Designing a minibinder for a Spodoptera GST N-terminal domain-containing protein

The binder covers a largely hydrophobic surface on this Spodoptera GST N-terminal domain-containing protein, formed by helices, neighbouring loops and the edge of a strand.

Target sequence: MPKKLSYFNLNGLAEPIRYILHYTNQEFEDVRYDVYSWPDPKIKASLPYGQFPVYEEDGRVLTKAWPSPNVVPTLSWGDFVFCGVIEASDMFLGIELSKDYPAVGTLVQHIRNLPGVKEYVKSIGPYTIDLARFKYKK

Starting minibinder, 93 residues: DLRAILKEAGLLDDDDDDDDDFDLDDFDDFDDDDYDDDDELFEAKRDRIIKLAKFILDNLGKNSKATPEKRQRYMILAAYYLQNQIMSFYFGQ

Backbone model:
Amino acid sequence: MPKKLSYFNLNGLAEPIRYILHYTNQEFEDVRYDVYSWPDPKIKASLPYGQFPVYEEDGRVLTKAWPSPNVVPTLSWGDFVFCGVIEASDMFLGIELSKDYPAVGTLVQHIRNLPGVKEYVKSIGPYTIDLARFKYKK
Amino acid sequence: DLRAILKEAGLLDDDDDDDDDFDLDDFDDFDDDDYDDDDELFEAKRDRIIKLAKFILDNLGKNSKATPEKRQRYMILAAYYLQNQIMSFYFGQ
């Protein structure tokens, strides 16, 4: 499989990429690492820039290039990015932005119900994170 | 420069009058040393990022000077900035 995405086992910076790949019906290797053991010097040294996410296509590492074909005319990859950031913000910050910003909720629901994405979302289920494990990390 | 990016996209134009809870200069000036208690420091850092998220969302759509493409570009940059602040806070990256 020529496409490979490496990131933590959570939404974060990778979930928009996963949504796009699933929506465009792209086969890719979804490699996930344990966030609670990061930074791991062994893993960090193995990464091209010592950081996640790492996206590879046809043997090339693309650190800022996204797999962003023109999606449908009513959606752009920016909509996927925004949706992913909203979901991650809710999880990490313990809030629900759609309560004060209904249009945000509409976008998130729309993206999560897209063909390919809907099946992925159902297959992966909700993300959880134990924020207390990071409270005193420096 | 995030301030310049947000201003050009219209996400910053009314910060003096719009929201007493958020000031981008105060956000940039956050000092860990102002807090003696690690629990208070953690909550203060989280709350400041929550305010950033709401500031970004409150100011979406205000700048009529930007083309739809320019607005989308700056929305994406603001979203990445927010996500990087969150990841840096929790994971030190």

The binder's fourth helix lies over the target's Phe82, Leu93 and Tyr101, while its fifth runs from the target's Trp77 past Val85 to Phe92. All structures and binding effects here are computed estimates that only experiments could confirm. Every swap is made in the binder, and each step is compared with the best design so far.

1. What do D39E and M75L do together? Prediction: essentially no change. Binder loop residue 39 gives up a marginal contact with the target's Lys135 and Tyr136. In the fifth helix, Leu75 meets the target's Phe82 as methionine did, so either hydrophobic side chain seems to serve. The starting design stays.

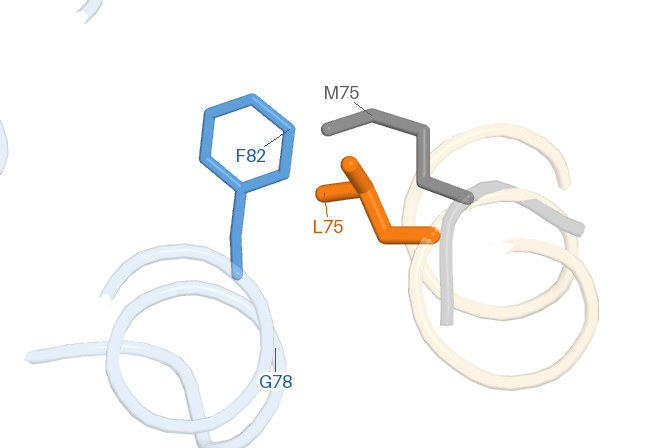
M75L beside the target's Gly78 and Phe82, with the old side chain gray, the new one orange and target residues blue. The close-ups each come from a single predicted structure, whose polar contacts are dashed; only those that persist from model to model count as bonds in the text.

2. How does the design respond to L41A, L82F and Q93N? Prediction: binding is expected to weaken. Binder Leu41 had no stable contact, Leu82 lay against the target's Val85, and Gln93, in the terminal loop, against its Trp38. The variant cannot be placed reliably, so crowding at 82 and lost reach at 93 remain guesses.

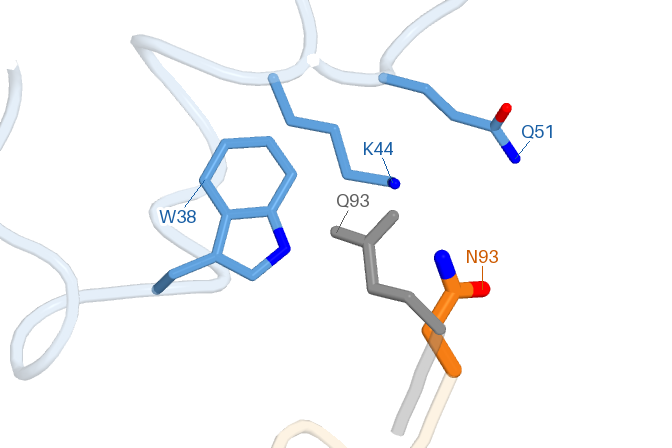
Q93N with the target's Trp38, Lys44 and Gln51.

3. What happens with Y90E, late in the fifth helix? Prediction: the modelled interaction gets weaker. Binder Tyr90 contacted the target's Phe92 and Leu131 and hydrogen-bonded to the Phe92 backbone. Glutamate reaches Phe92 and Phe134 but loses that bond and Leu131. A charge probably suits these nonpolar neighbours poorly.

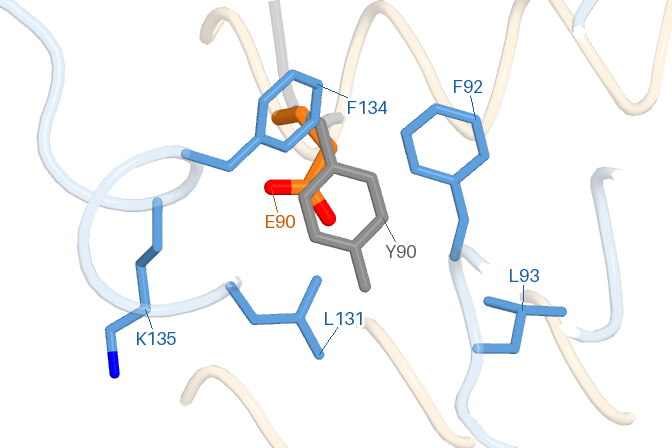
Y90E among the target's Phe92, Leu93, Leu131, Phe134 and Lys135.

4. Does D38E, in the binder's acidic loop, matter? Prediction: no appreciable effect. The longer side chain turns a glancing contact with the target's Tyr136 into a fuller one, while binder Tyr80 leaves the target's Leu13. The swap is not kept.

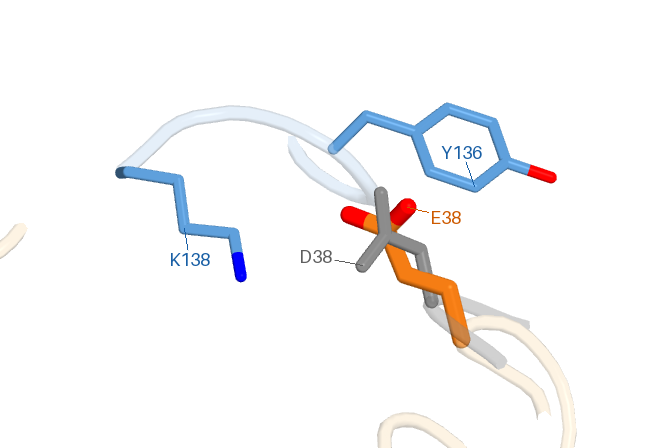
D38E near the target's Tyr136 and Lys138.

5. What follows from D17L, I50V and L57A? Prediction: a gain in modelled binding, and all three carry forward. Binder position 17 stays away from the interface, and Val50 retains the target's Leu93 and Ile95. In the fourth helix, Ala57 keeps the target's Leu97 and Tyr101 but releases Phe82, Ile86 and Val104. Binder Ala79 now reaches that Phe82, although hydrogen bonds to Tyr101 disappear. Smaller side chains may let the helices settle better, but no single swap can be credited.

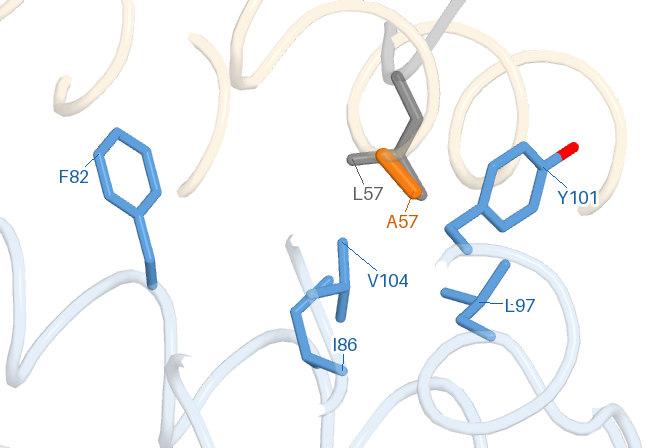
L57A facing the target's Phe82, Ile86, Leu97, Tyr101 and Val104.

6. Where do F42S and Y80W lead? Prediction: a loss in computed affinity. Binder Ser42 drops the phenylalanine's contacts with the target's Lys135 and Tyr136. In the fifth helix, Tyr80 had hydrogen-bonded to the target's Trp66 and touched Trp77 and Val81; tryptophan instead rests against Leu13 and Trp66, without the bond. Either swap could be responsible.

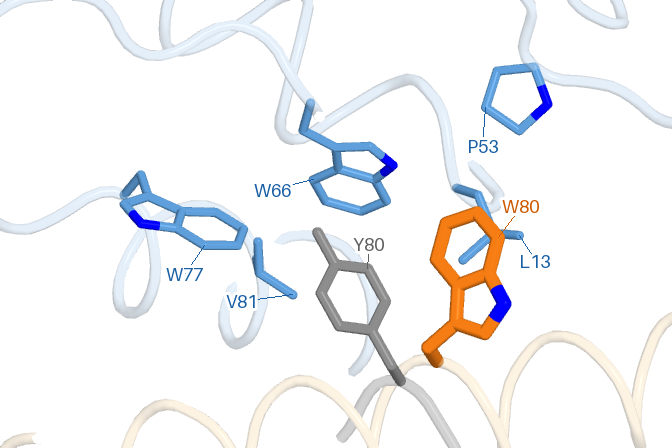
Y80W with the target's Leu13, Pro53, Trp66, Trp77 and Val81.

7. What about F42L, A53D and S88A? Prediction: a large loss in expected binding, with no dependable arrangement of the complex. Binder Phe42 had contacted the target's Lys135 and Tyr136, and Ser88 had no regular partner. Ala53, in the fourth helix, sat just within reach of the target's Leu93, Ile95 and Leu97. Burying a charge there is a plausible cause, though it is not isolated.

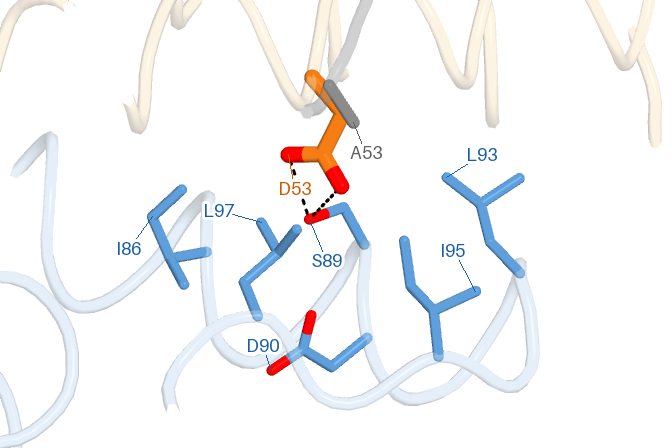
A53D amid the target's Ile86, Ser89, Asp90, Leu93, Ile95 and Leu97.

8. How does I86A fare on its own? Prediction: the swap is expected to be severely damaging. Binder Ile86 extended from the fifth helix onto the target's Ser89, Phe92 and Leu93. With alanine, the binder's position becomes uncertain, suggesting that this hydrophobic bulk anchors the interface.

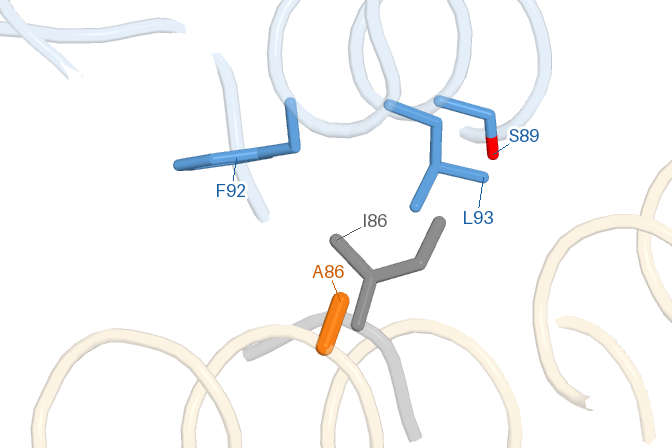
I86A opposite the target's Ser89, Phe92 and Leu93.

9. What is the effect of Y80Q? Prediction: modelled binding strengthens, and the swap is kept. Binder Gln80 gives up the tyrosine's hydrogen bond to the target's Trp66 and its contacts with Trp77 and Val81, forming no lasting replacements. The contacts do not explain the gain; perhaps a ring is awkward to accommodate here.

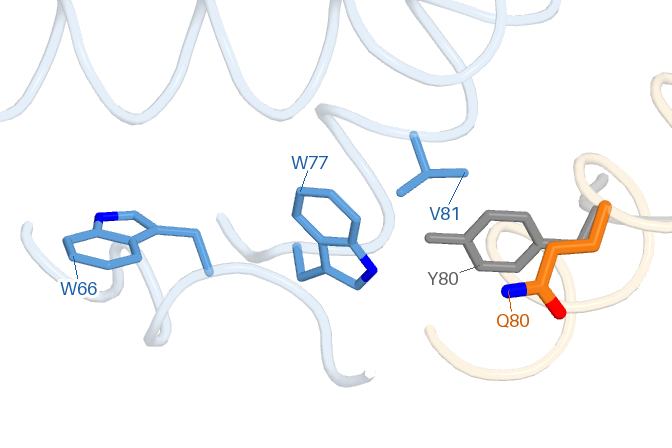
Y80Q near the target's Trp66, Trp77 and Val81.

10. What does F91M do at the end of the fifth helix? Prediction: it is tolerated, with computed binding about level. Binder Met91 retains the target's Val35, Trp38 and Phe134 and trades Phe92 for Phe8. A flexible hydrophobic chain apparently fills this aromatic pocket about as well as a ring. The best design so far is unchanged.

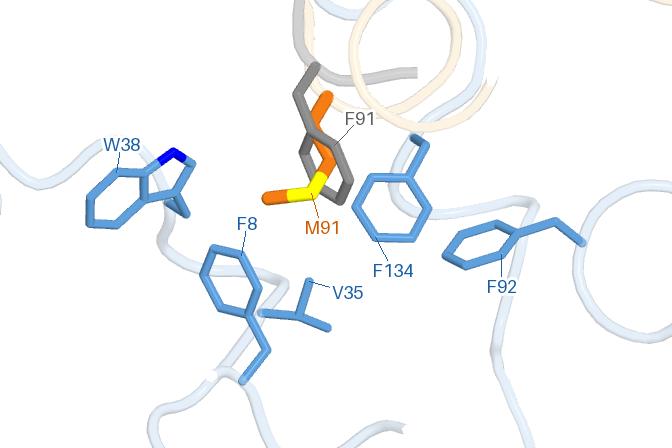
F91M among the target's Phe8, Val35, Trp38, Phe92 and Phe134.

11. How do I56L and D58K affect the fourth helix's binding? Prediction: the computed effect is negative. Binder Leu56 loses the isoleucine's contact with the target's Phe82, while Lys58 stays against the target's Tyr101 with the opposite charge. Both altered shape and altered charge could contribute.

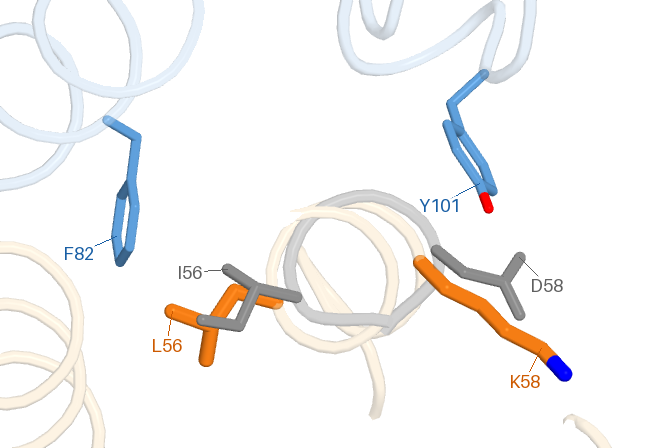
D58K and I56L with the target's Phe82 and Tyr101.

12. Do D32E and F89L make a difference? Prediction: binding is expected to stay much the same. Neither the binder's loop position 32 nor its helical position 89 engages the target consistently, before or after, which fits the neutral result. Neither swap is retained.

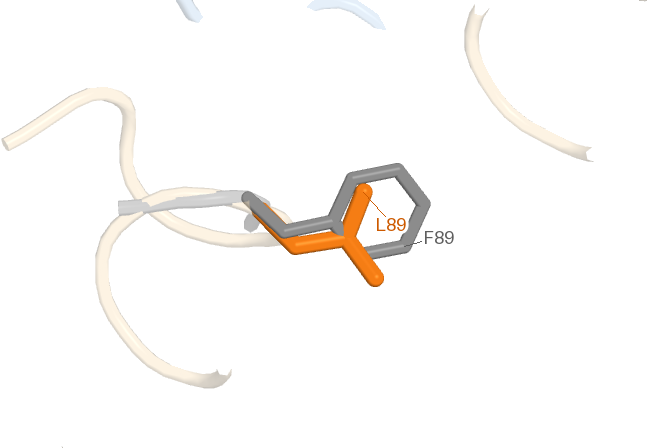
F89L, with no target residue close enough to be drawn.

13. What comes of D36K, I56V and A57I? Prediction: the modelled interaction gets much weaker. Binder residue 36 remains out of contact, and Val56 only grazes the target's Phe82. Ile57 regains the target's Phe82, Ile86 and Val104, and binder Lys54 forms a salt bridge with its Asp100. However, binder Leu60 leaves the target's Ala103 and Val104, and Met75 leaves its Asp79. Bulk at 57 may prop the helix away, consistent with step 5, though the other swaps may share the blame.

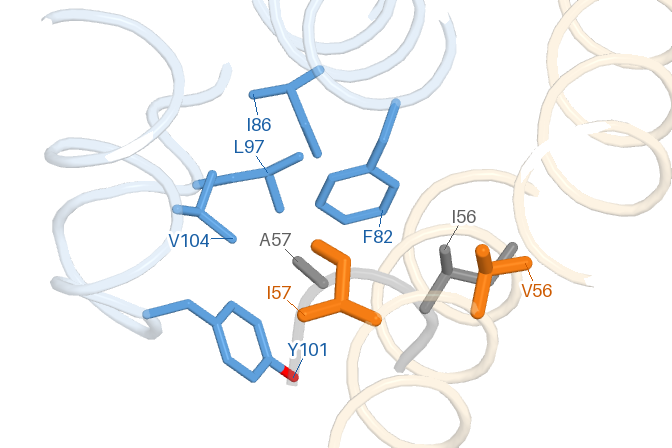
A57I and I56V against the target's Phe82, Ile86, Leu97, Tyr101 and Val104.

14. What do M75Q and A79G do in the fifth helix? Prediction: little net change. Binder Gln75 keeps the target's Gly78 and Phe82 and hydrogen-bonds to its Asp79. Gly79 loses the target's Val81 and only skims Phe82 and Val85. New polar bonds may offset lost hydrophobic contact, and the pair is not adopted.

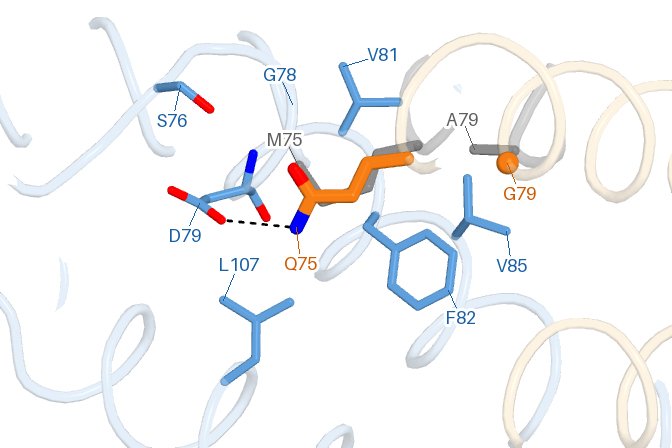
M75Q and A79G with the target's Ser76, Gly78, Asp79, Val81, Phe82, Val85 and Leu107.

15. What results from L41Y, F42G and F91L? Prediction: these are expected to weaken binding. Binder Tyr41 gains the target's Tyr136 and Lys138, while position 42 remains marginal. Leu91 picks up the target's Phe8 but loses Trp38 and Phe92, and binder Ile56 and Met75 also shed contacts. Losing Trp38, which methionine retained, may matter, as might glycine loosening the fourth helix.

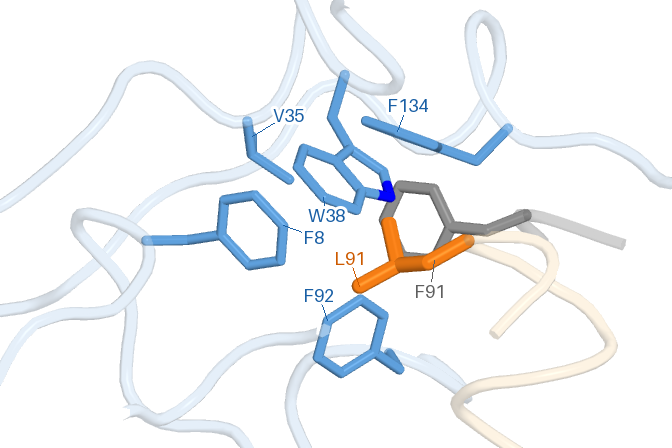
F91L among the target's Phe8, Val35, Trp38, Phe92 and Phe134.

16. How does Q83G combined with F91M fare? Prediction: the pair is computed to be advantageous, and both carry forward. Binder Gln83 contacted the target's Gly12, Leu13 and Val85; glycine merely brushes the last two. Met91 occupies its pocket and adds a backbone hydrogen bond to the target's Trp38, while binder Met87 reaches Leu13 and Gln80 reaches Trp66. Since F91M alone was neutral, Q83G appears to make the difference, alone or with methionine's help, perhaps by letting the helix sit closer.

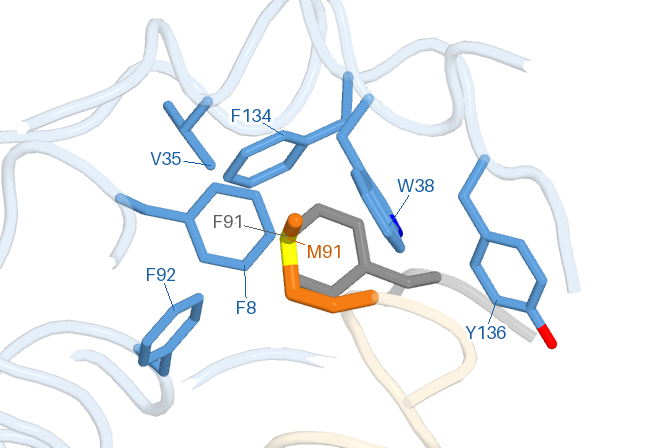
F91M with the target's Phe8, Val35, Trp38, Phe92, Phe134 and Tyr136.

17. What does D58K do by itself? Prediction: a loss in modelled binding. Binder residue 58 still meets the target's Tyr101. Elsewhere, binder Arg71 gains a salt bridge to the target's Asp79, while Gln93 loses its Trp38. The local contacts offer no clear explanation, but the result suggests this swap contributed in step 11.

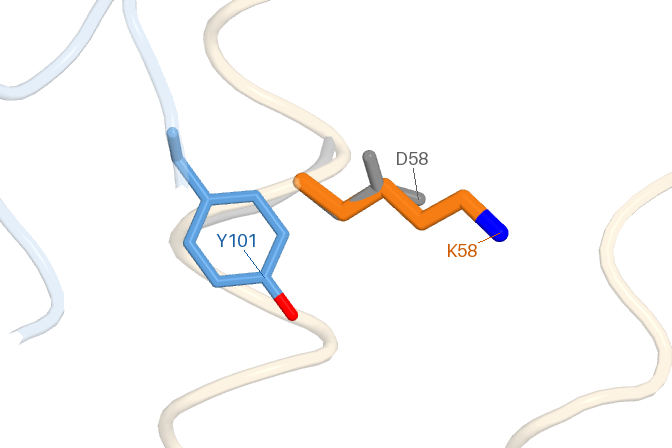
D58K beside the target's Tyr101.

The best design overall comes from step 16 and carries D17L, I50V, L57A, Y80Q, Q83G and F91M. It is predicted to bind far better than the start, with a confidently modelled interface.

Final sequence: DLRAILKEAGLLDDDDLDDDDFDLDDFDDFDDDDYDDDDELFEAKRDRIVKLAKFIADNLGKNSKATPEKRQRYMILAAQYLGNQIMSFYMGQ

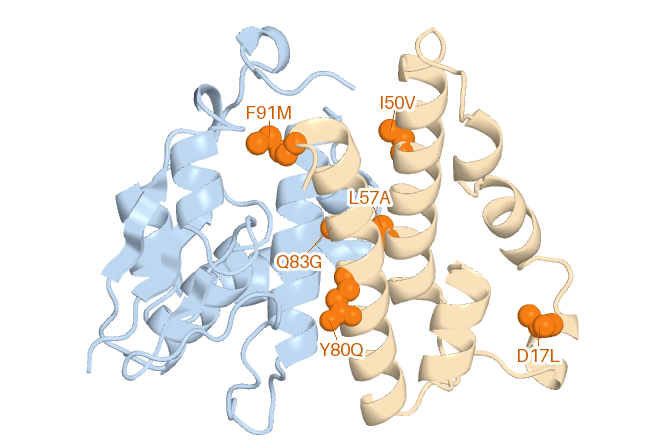
The final complex, with the target pale blue, the binder pale orange and side chains that differ from the start as orange spheres.

What does this target want? The predictions favor hydrophobic coverage with room for the helices to settle. Binder Ile86 and Tyr90 have the clearest support, supplying nonpolar bulk and a backbone hydrogen bond around the target's Phe92 and Leu93. Methionine or phenylalanine at binder position 91 suits the pocket by the target's Trp38, and binder Ile56, Leu60 and Met75 cover the target's Phe82.

The predictions also favor glutamine over tyrosine at binder position 80, aspartate over lysine at 58 and, on evidence from combined swaps, small residues at 57 and 83. They argue against trimming 86 or putting glutamate at 90 and, more tentatively, against a charge at 53 or branched bulk at 57. Added contacts alone are a poor guide to predicted binding on this surface.